# Editing a minibinder against Protein LDOC1-like

The starting design is a 76-residue minibinder that lays two helices against a largely helical surface of its target, Protein LDOC1-like from Laurasiatheria.

Target sequence, possibly one domain of the protein: MDALAVMMQDLLTQNRALRRENKELMDQVRRLLCEKANLLAQVRPPACPVAFPETFKGDSARLPEFLIQAASYMRFFEARFSNDTLKVAFLISRLSGPAEEWVVPYIERESPILSHYEGFVDALKRAFGRNG

Starting design: NEREEEKEEARRQAREAIEIFLDLILEFFEEEEEEEERGGRSRRRRRRRQRILFFLERVYAEALREIAEILEEAEQ

The predicted pose of the binder on its target:
Amino acid sequence: MDALAVMMQDLLTQNRALRRENKELMDQVRRLLCEKANLLAQVRPPACPVAFPETFKGDSARLPEFLIQAASYMRFFEARFSNDTLKVAFLISRLSGPAEEWVVPYIERESPILSHYEGFVDALKRAFGRNG
Amino acid sequence: NEREEEKEEARRQAREAIEIFLDLILEFFEEEEEEEERGGRSRRRRRRRQRILFFLERVYAEALREIAEILEEAEQ
């Protein structure tokens, strides 16, 4: 009975094709976003007094600097960080390595701290902060 | 007049929000490429990053819809 084997092989082929198409589409989106960013940079002055925050990888010695950098950036762009959900999303975008692994369960469970900036910062400090 | 100033402020806010969103998404794509180049990609890490990207896109998609409305109103 080779009908099942043929069907499984066909499904695997379709899965590979869909994955390749997804990668190509994401590459196209990335290129369009880069082109749009370049056009916007031509309209906006290039000087920004605050640096884009470096990623936080879970090193407790770096957590205070990370939080200061993030707060300074969000204060400079205050108009677009008008609610806590946007502030938390920005912090999450700056997490990598162990900190990235730590936040995923909160996202999967739709934790209330994802919409409470102070609560999220407290959780981050508990997970990666120094015991002082 | 007040209406013109409100439209210009809305355009500036819209541009800033677009730039922040683009920076976040571009950085995610750049990190994805660096991992592929190192050959250290794992299926679990890729799934983890996709969940974060989906969350960020959902949050910022609403902000982008607001920006589109602001820009359409400014074009009137």
């Amino acid at each position: 009975m080779d009908a099942l084997a043929v069907m499984m092989q066909d499904l695997l082929t379709q899965n590979r094709a869909l994955r390749r198409e997804n990668k190509e589409l994401m590459d196209q989106v990335r290129r369009l976003l880069c082109e749009k960013a370049n056009l916007l940079a031509q309209v906006r002055p290039p000087a920004c007094p605050v640096a884009f925050p470096e990623t936080f990888k879970g090193d407790s010695a770096r957590l205070p600097e990370f939080l200061i950098q993030a707060a300074s950036y969000m204060r400079f762009f205050e108009a677009r960080f008008s609610n806590d959900t946007l502030k938390v999303a920005f912090l999450i975008s700056r997490l990598s390595g162990p900190a990235e692994e730590w936040v995923v369960p909160y996202i999967e469970r739709e934790s209330p701290i994802l919409s409470h900036y102070e609560g999220f910062v407290d959780a981050l400090k508990r997970a990666f902060g120094r015991n002082g | 007049n007040e209406r013109e100033e409100e439209k210009e402020e809305a355009r500036r806010q819209a541009r800033e929000a677009i730039e922040i969103f683009l920076d976040l998404i571009l950085e995610f794509f750049e990190e994805e490429e660096e991992e592929e180049e190192r050959g250290g990609r794992s299926r679990r890490r890729r799934r983890r990053r996709q969940r974060i990207l989906f969350f960020l896109e959902r949050v910022y998609a609403e902000a982008l819809r607001e920006i589109a409305e602001i820009l359409e109103e400014a074009e009137q």

Every structure and every effect on binding described here comes from computation, not from experiment. Residues belong to the binder unless marked as the target's.

On the first helix, Ile20 rests against target Tyr73, Phe77 and Arg80, and Leu24 against target Phe52 and Phe90. On the second, Ile52, Phe55, Leu56, Val59 and Tyr60 cover a mostly nonpolar patch that includes target Leu86, Ala89, Ile92 and Val104. Nearby, Arg48, Arg49 and Arg51 form salt bridges with target Glu101, Glu100 and Glu108, respectively. Each mutant is made from, and compared with, the best design so far, called the parent.

1. Problem: What would you expect Arg48 to Ile and Phe55 to Met to do to binding, if anything? Solution: They are predicted to weaken it. In the parent, Arg48 pairs with target Glu101, and Phe55 nestles among target Ala89, Ile92, Ile107 and Leu114. The mutant cannot be placed reliably on the target. Losing the charge, the ring or both could be responsible.

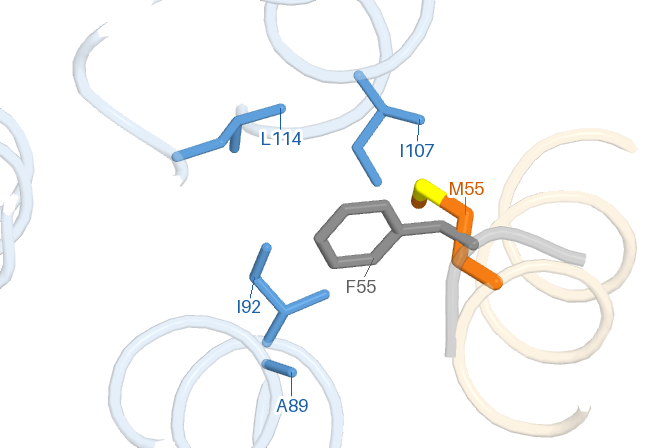
Phe55 to Met near target Ala89, Ile92, Ile107 and Leu114, with the old side chain gray, the new one orange and target residues blue. Dashes in these pictures mark polar contacts in a single prediction; only those that persist from model to model count as bonds in the text.

2. Problem: Do Arg45 to Lys and Ile52 to Asn weaken binding? Solution: Yes, according to the prediction. Arg45 only grazes target Glu100, whereas Ile52 lies against target Glu100 and Val104. No dependable pose emerges for the mutant. A polar amide in place of a packed hydrocarbon seems the likelier cause, though the edits are not separated.

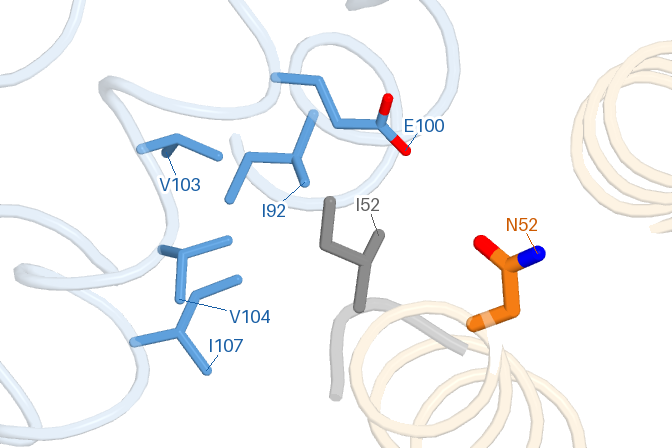
Ile52 to Asn, overlaid on the parent's pose, near target Ile92, Glu100 and Val104.

3. Problem: True or false: Ile20 to Glu with Phe55 to Tyr changes binding very little. Solution: False; predicted binding improves. Glu20 gives up isoleucine's contact with target Phe77 but forms a hydrogen bond to target Tyr73 and a salt bridge with target Arg80. As the pose shifts, Tyr55 stays against target Ala89, Ile92 and Ile107 and leaves target Leu114. The new polar links plausibly help, but neither edit can take sole credit. Both are carried forward.

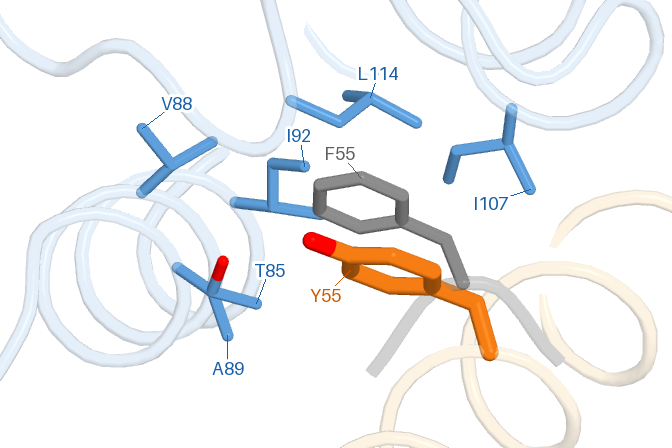
Phe55 to Tyr among target Ala89, Ile92, Ile107 and Leu114.

4. Problem: In your view, is Glu20 to Gln a gain or a loss for binding? Solution: A predicted gain. The neutral amide surrenders the salt bridge but hydrogen-bonds to both target Tyr73 and Arg80. In the shifted pose, Glu16 and Asp23 pair with target Arg80, while Glu27 loses its bridge to target Arg94. With neighbors supplying charge, position 20 may be better used for hydrogen bonding. This mutant becomes the parent.

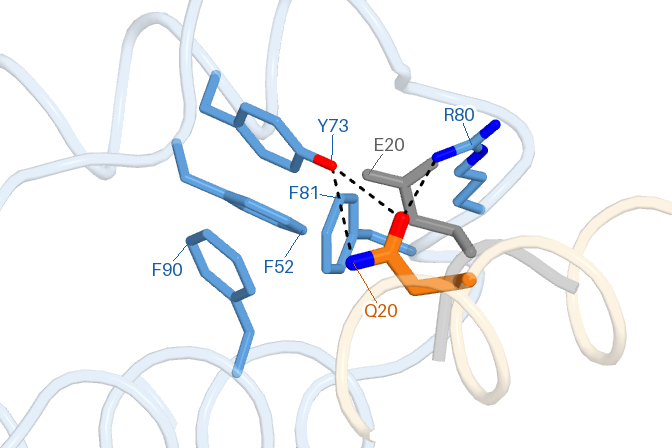
Glu20 to Gln beside target Tyr73, Arg80 and Phe81.

5. Problem: How would you expect Ile52 to Val and Leu56 to Val to affect binding? Solution: The model has it weakening. Position 52 loses target Ile92, while position 56 trades target Ala89 for that same isoleucine, and the binder shifts. Each valine is one carbon smaller than the residue it replaces and may fill the surface less well.

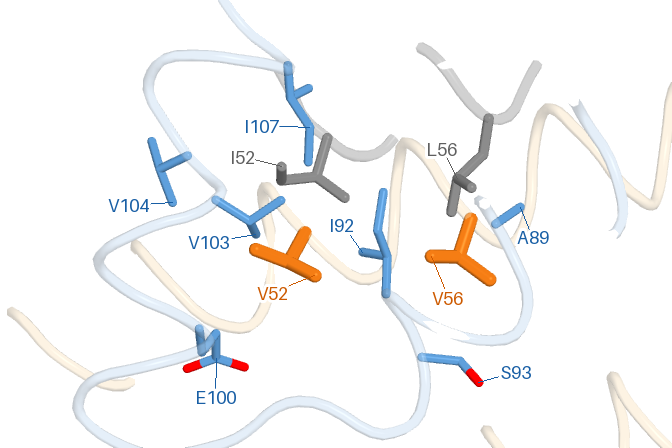
Ile52 to Val and Leu56 to Val against target Ala89, Ile92, Ser93 and Glu100.

6. Problem: Do Leu24 to Pro and Tyr60 to Phe weaken binding? Solution: No, predicted binding is about the same, and the parent stays. Pro24 keeps target Ser93 but loses target Phe52 and Phe90. Phe60 keeps target Leu86 and adds target Ala89. Proline usually strains a helix, but the shifted pose brings Phe21 against target Arg80 and Phe81, which may compensate.

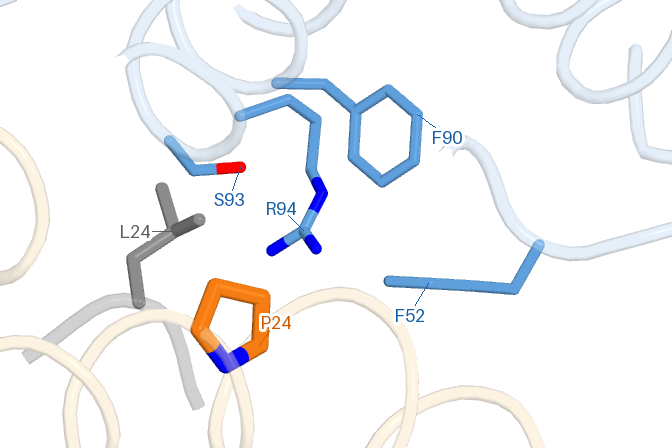
Leu24 to Pro near target Phe52, Phe90, Ser93 and Arg94.

7. Problem: True or false: Tyr60 to Phe alone makes little difference to binding. Solution: False; computed binding deteriorates sharply. Without its hydroxyl, the ring still meets target Leu86 and adds target Ala89. However, the pose moves, Gln20 loses its hydrogen bond to target Arg80, and Asp23 leaves target Phe52. The local contacts do not explain so large a drop, nor why the edit is tolerated alongside Pro24.

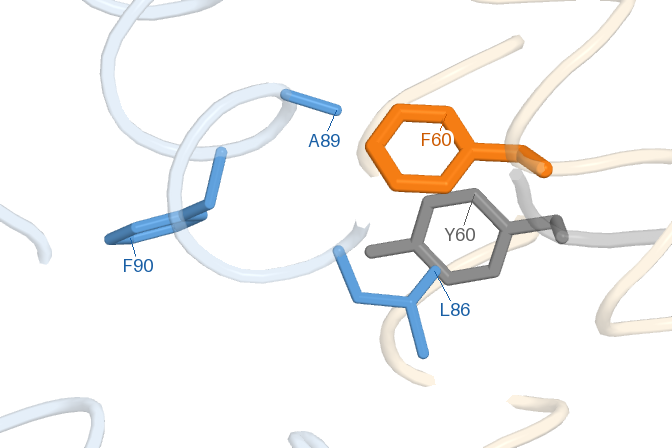
Tyr60 to Phe beside target Leu86, Ala89 and Phe90.

8. Problem: Would you call Leu26 to Phe a gain or a loss? Solution: Neither; the prediction is a wash. Leu26 has no steady partner in this parent, and the larger ring only brushes target Ala37. Phe29 picks up target Leu33, to no evident benefit. The edit is not kept.

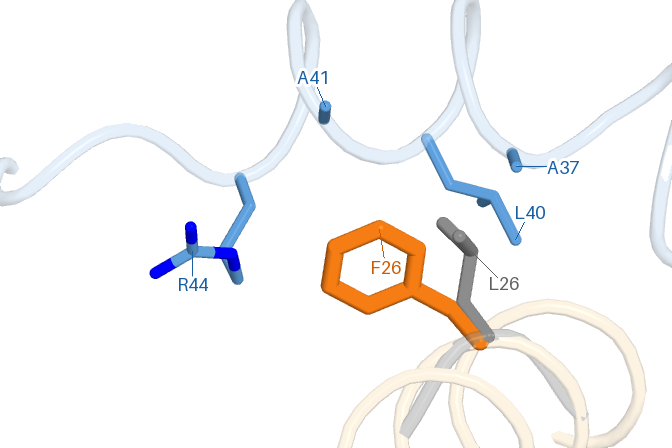
Leu26 to Phe near target Ala37, Leu40, Ala41 and Arg44.

9. Problem: What, if anything, should Leu56 to Val do on its own? Solution: It is predicted to weaken binding. Leu56 spans target Ala89 and Ser93, but valine reaches only the serine, and Tyr55 also slips off target Ala89. Valine's shorter reach and lower preference for helices could both contribute.

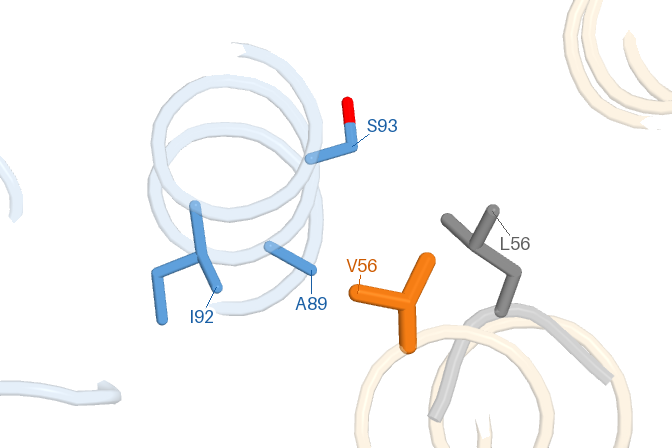
Leu56 to Val against target Ala89, Ile92 and Ser93.

10. Problem: Do Leu24 to Tyr and Ile52 to Met weaken binding? Solution: Yes, and the predicted loss is large. In the parent, Leu24 fits against target Phe52, Phe90 and Ser93, and Ile52 against target Ile92 and Glu100. The mutant's placement is too uncertain to read contacts from. A bulkier ring or a longer chain may fit poorly, but the blame cannot be divided.

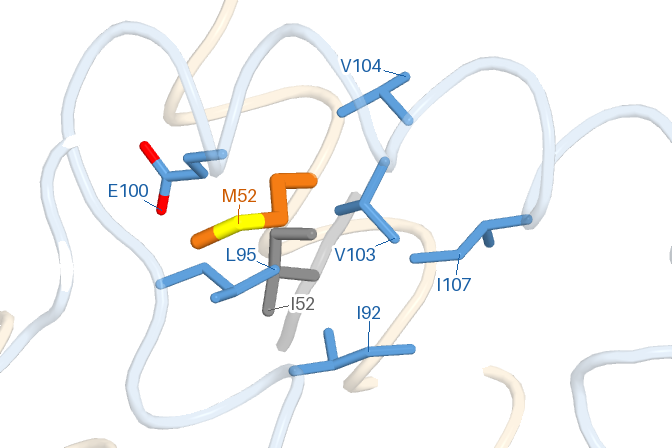
Ile52 to Met, overlaid on the parent's pose, near target Ile92, Leu95 and Glu100.

11. Problem: True or false: Arg49 to His leaves binding nearly unchanged. Solution: False; modelled binding falls steeply. Arg49 forms a salt bridge with target Glu100, which histidine scarcely reaches. Being shorter and mostly uncharged, histidine is probably a poor partner for this acid. Arg58 also loses its bridge to target Glu110 as the pose shifts.

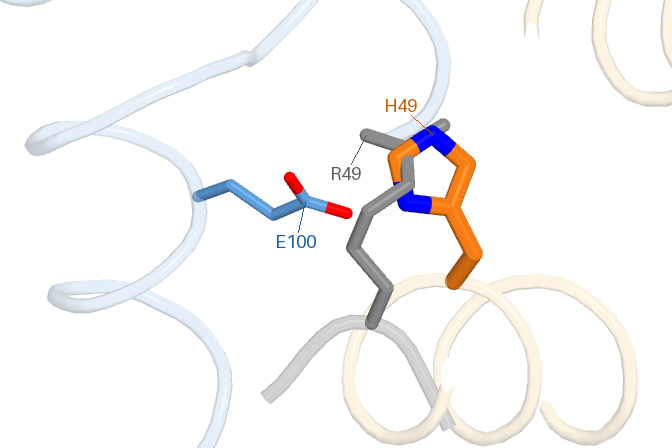
Arg49 to His beside target Glu100.

12. Problem: Is Arg51 to Phe a gain or a loss, would you say? Solution: A large predicted loss. Arg51 lies along target Glu108 and pairs with its charge, while the mutant finds no trustworthy pose. Phenylalanine cannot make the salt bridge, and its rigid ring may also be hard to accommodate.

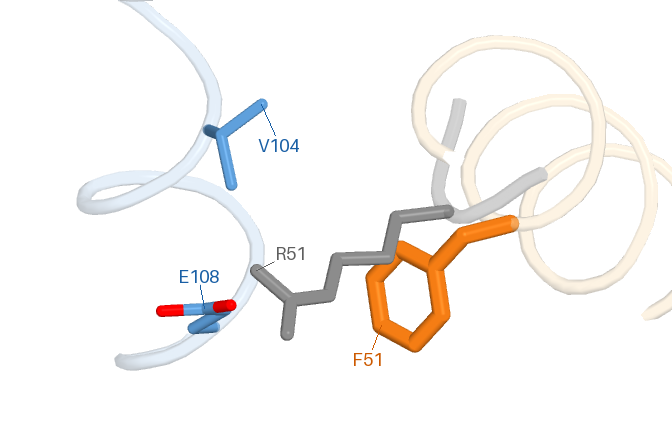
Arg51 to Phe, overlaid on the parent's pose, near target Val104 and Glu108.

13. Problem: What effect would you expect from Ile52 to Val alone? Solution: Weaker binding is predicted. Valine retains target Glu100 but no longer reaches target Ile92, and the shifted pose separates Asp23 from target Phe52. Isoleucine's extra carbon appears to supply useful nonpolar packing.

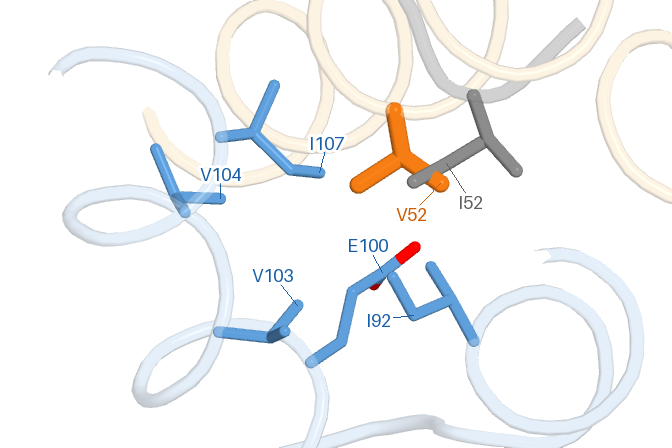
Ile52 to Val near target Ile92, Glu100 and Val104.

14. Problem: Do Leu24 to Pro and Leu56 to Val weaken binding? Solution: Yes, severely in the model. The parent's leucines cover target Phe52, Ala89, Phe90 and Ser93 between them, and the mutant has no reliable placement. Val56 is already unfavorable alone, so proline seems to deepen the loss, perhaps by disturbing the first helix.

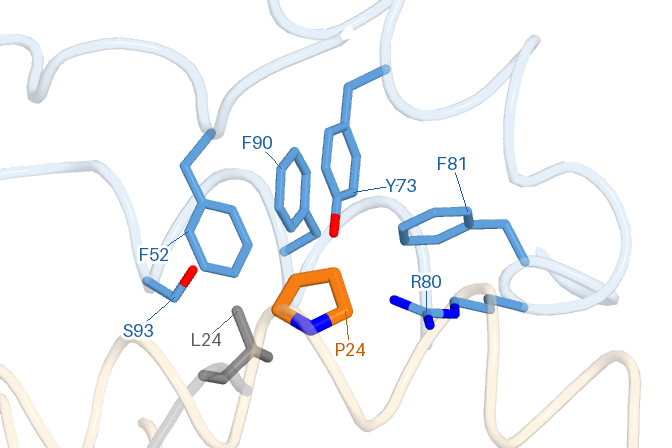
Leu24 to Pro, overlaid on the parent's pose, near target Phe52, Phe90 and Ser93.

15. Problem: True or false: Arg51 to Val hardly changes binding. Solution: False; predicted binding declines. Valine exchanges the salt bridge with target Glu108 for packing against target Val104 and Ile107, while Ile52 moves off target Ile92. Since both nonpolar replacements fall short of arginine, the charge probably matters here.

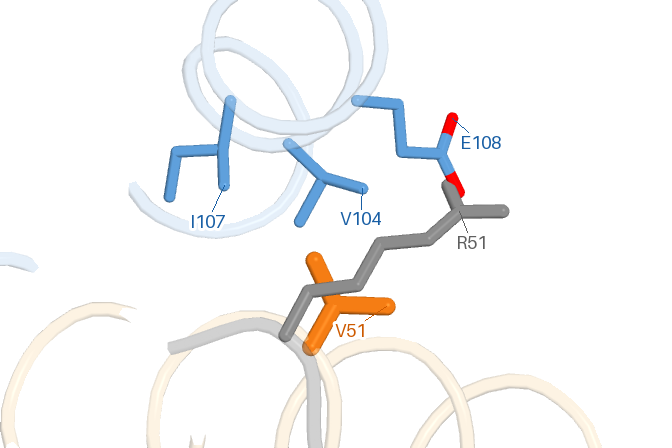
Arg51 to Val beside target Val104, Ile107 and Glu108.

16. Problem: Would you judge Ala63 to Lys a gain or a loss? Solution: A gain, by the computation. Alanine makes no steady contact, whereas lysine hydrogen-bonds to target Ser82 and lies against target Leu86. Its long hydrocarbon stem and polar tip seem to suit this pair, outweighing the lost contacts of Glu16 with target Ala79 and Arg58 with target Glu110. This mutant becomes the parent.

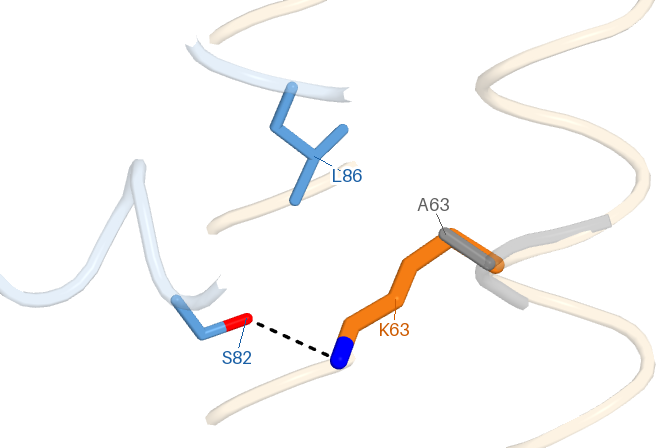
Ala63 to Lys beside target Ser82 and Leu86.

17. Problem: What would you expect Ile52 to Val with Tyr60 to Phe to do to binding? Solution: They are predicted to weaken it greatly. Val52 loses target Ile92, and the binder takes a different pose, in which Phe60 leaves target Leu86 and merely skims target Asn22. This agrees with each edit's separate effect on the previous parent.

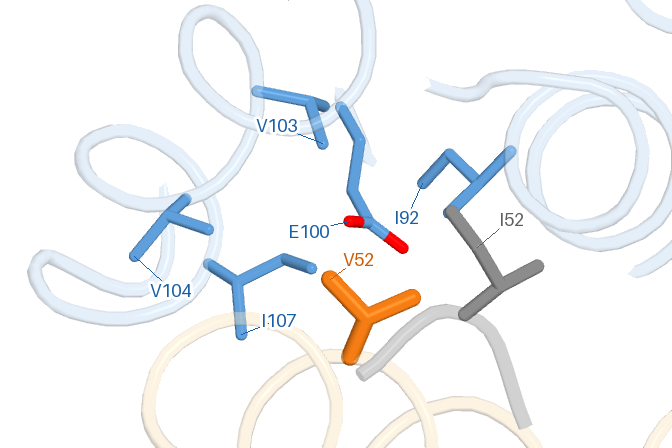
Ile52 to Val with target Ile92, Glu100, Val103 and Ile107.

18. Problem: With Lys63 in place, does Leu56 to Val weaken binding? Solution: Yes, by a wide predicted margin. Positions 56 and 55 again lose target Ala89. This time Ile52 also leaves target Ile92, and Glu19 loses a salt bridge with target Arg80. New contacts, including a hydrogen bond from Arg49 to the backbone of target Leu95, apparently fail to compensate.

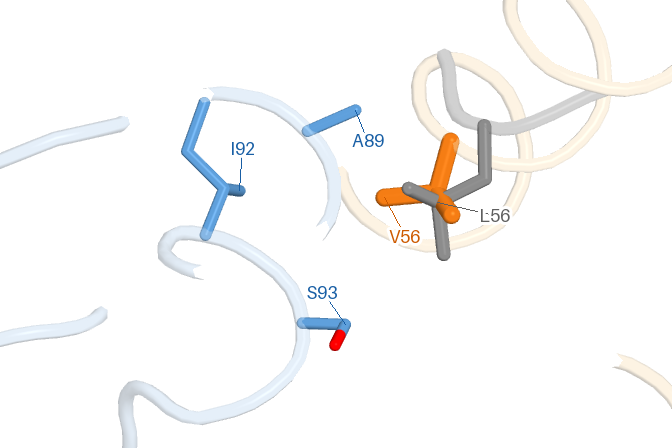
Leu56 to Val near target Ala89, Ile92 and Ser93.

19. Problem: True or false: Leu24 to Pro with Phe28 to Ala changes binding very little. Solution: False; computed binding is far poorer. Pro24 keeps target Phe52 but loses target Phe90 and Ser93, and Ala28 gives up light contact with target Ser93, Arg94 and Glu100. Target Arg80 also loses its salt bridge with Glu16 and hydrogen bond with Gln20. The first helix may be seated less well, though neither edit is isolated.

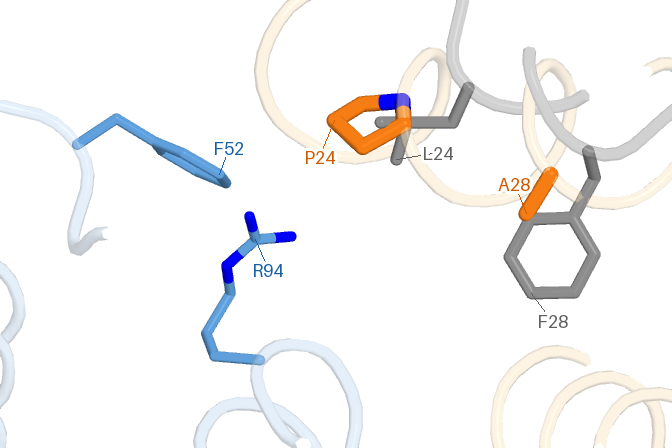
Leu24 to Pro and Phe28 to Ala near target Phe52 and Arg94.

The best design is mutant 16, which differs from the start by Ile20 to Gln, Phe55 to Tyr and Ala63 to Lys. Its interface is modelled with confidence, and its predicted binding is far better than the starting design's.

Final design: NEREEEKEEARRQAREAIEQFLDLILEFFEEEEEEEERGGRSRRRRRRRQRILFYLERVYAEKLREIAEILEEAEQ

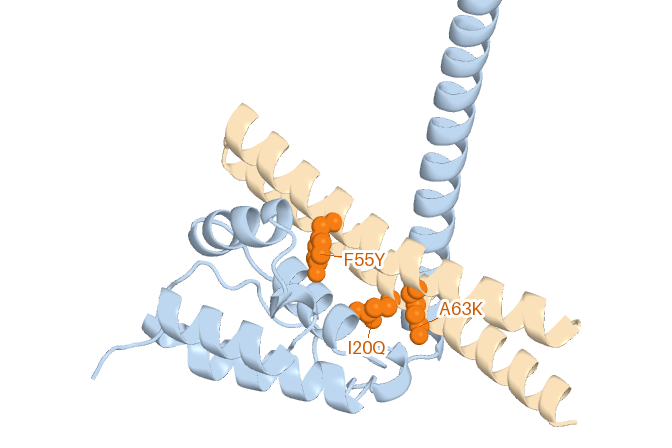
The whole final complex, with the target pale blue, the binder pale orange and the side chains that differ from the start as orange spheres.

For this target, the predictions favor a nonpolar center flanked by matched polar groups. On the first helix, they favor an amide at position 20 that hydrogen-bonds to target Tyr73 and Arg80, with acids at 16, 19 and 23 around that arginine. Leu24 covers target Phe52 and Phe90, while added bulk at 26 brings no clear benefit.

On the second helix, they favor Ile52 and Leu56 against target Ile92, Ala89 and Ser93, and tyrosine at 60 against target Leu86. Every parent has an aromatic ring at 55, although that position is never edited alone. Arginines at 49 and 51 suit target Glu100 and Glu108, and Arg48 probably supports them. Lysine at 63 extends the interface to target Ser82.

The predictions argue against shortening 52 or 56 to valine, removing the positive charge at 49 or 51, and removing the hydroxyl at 60. Proline at 24 is also a risk, tolerated in one pairing but accompanying large predicted losses in the others.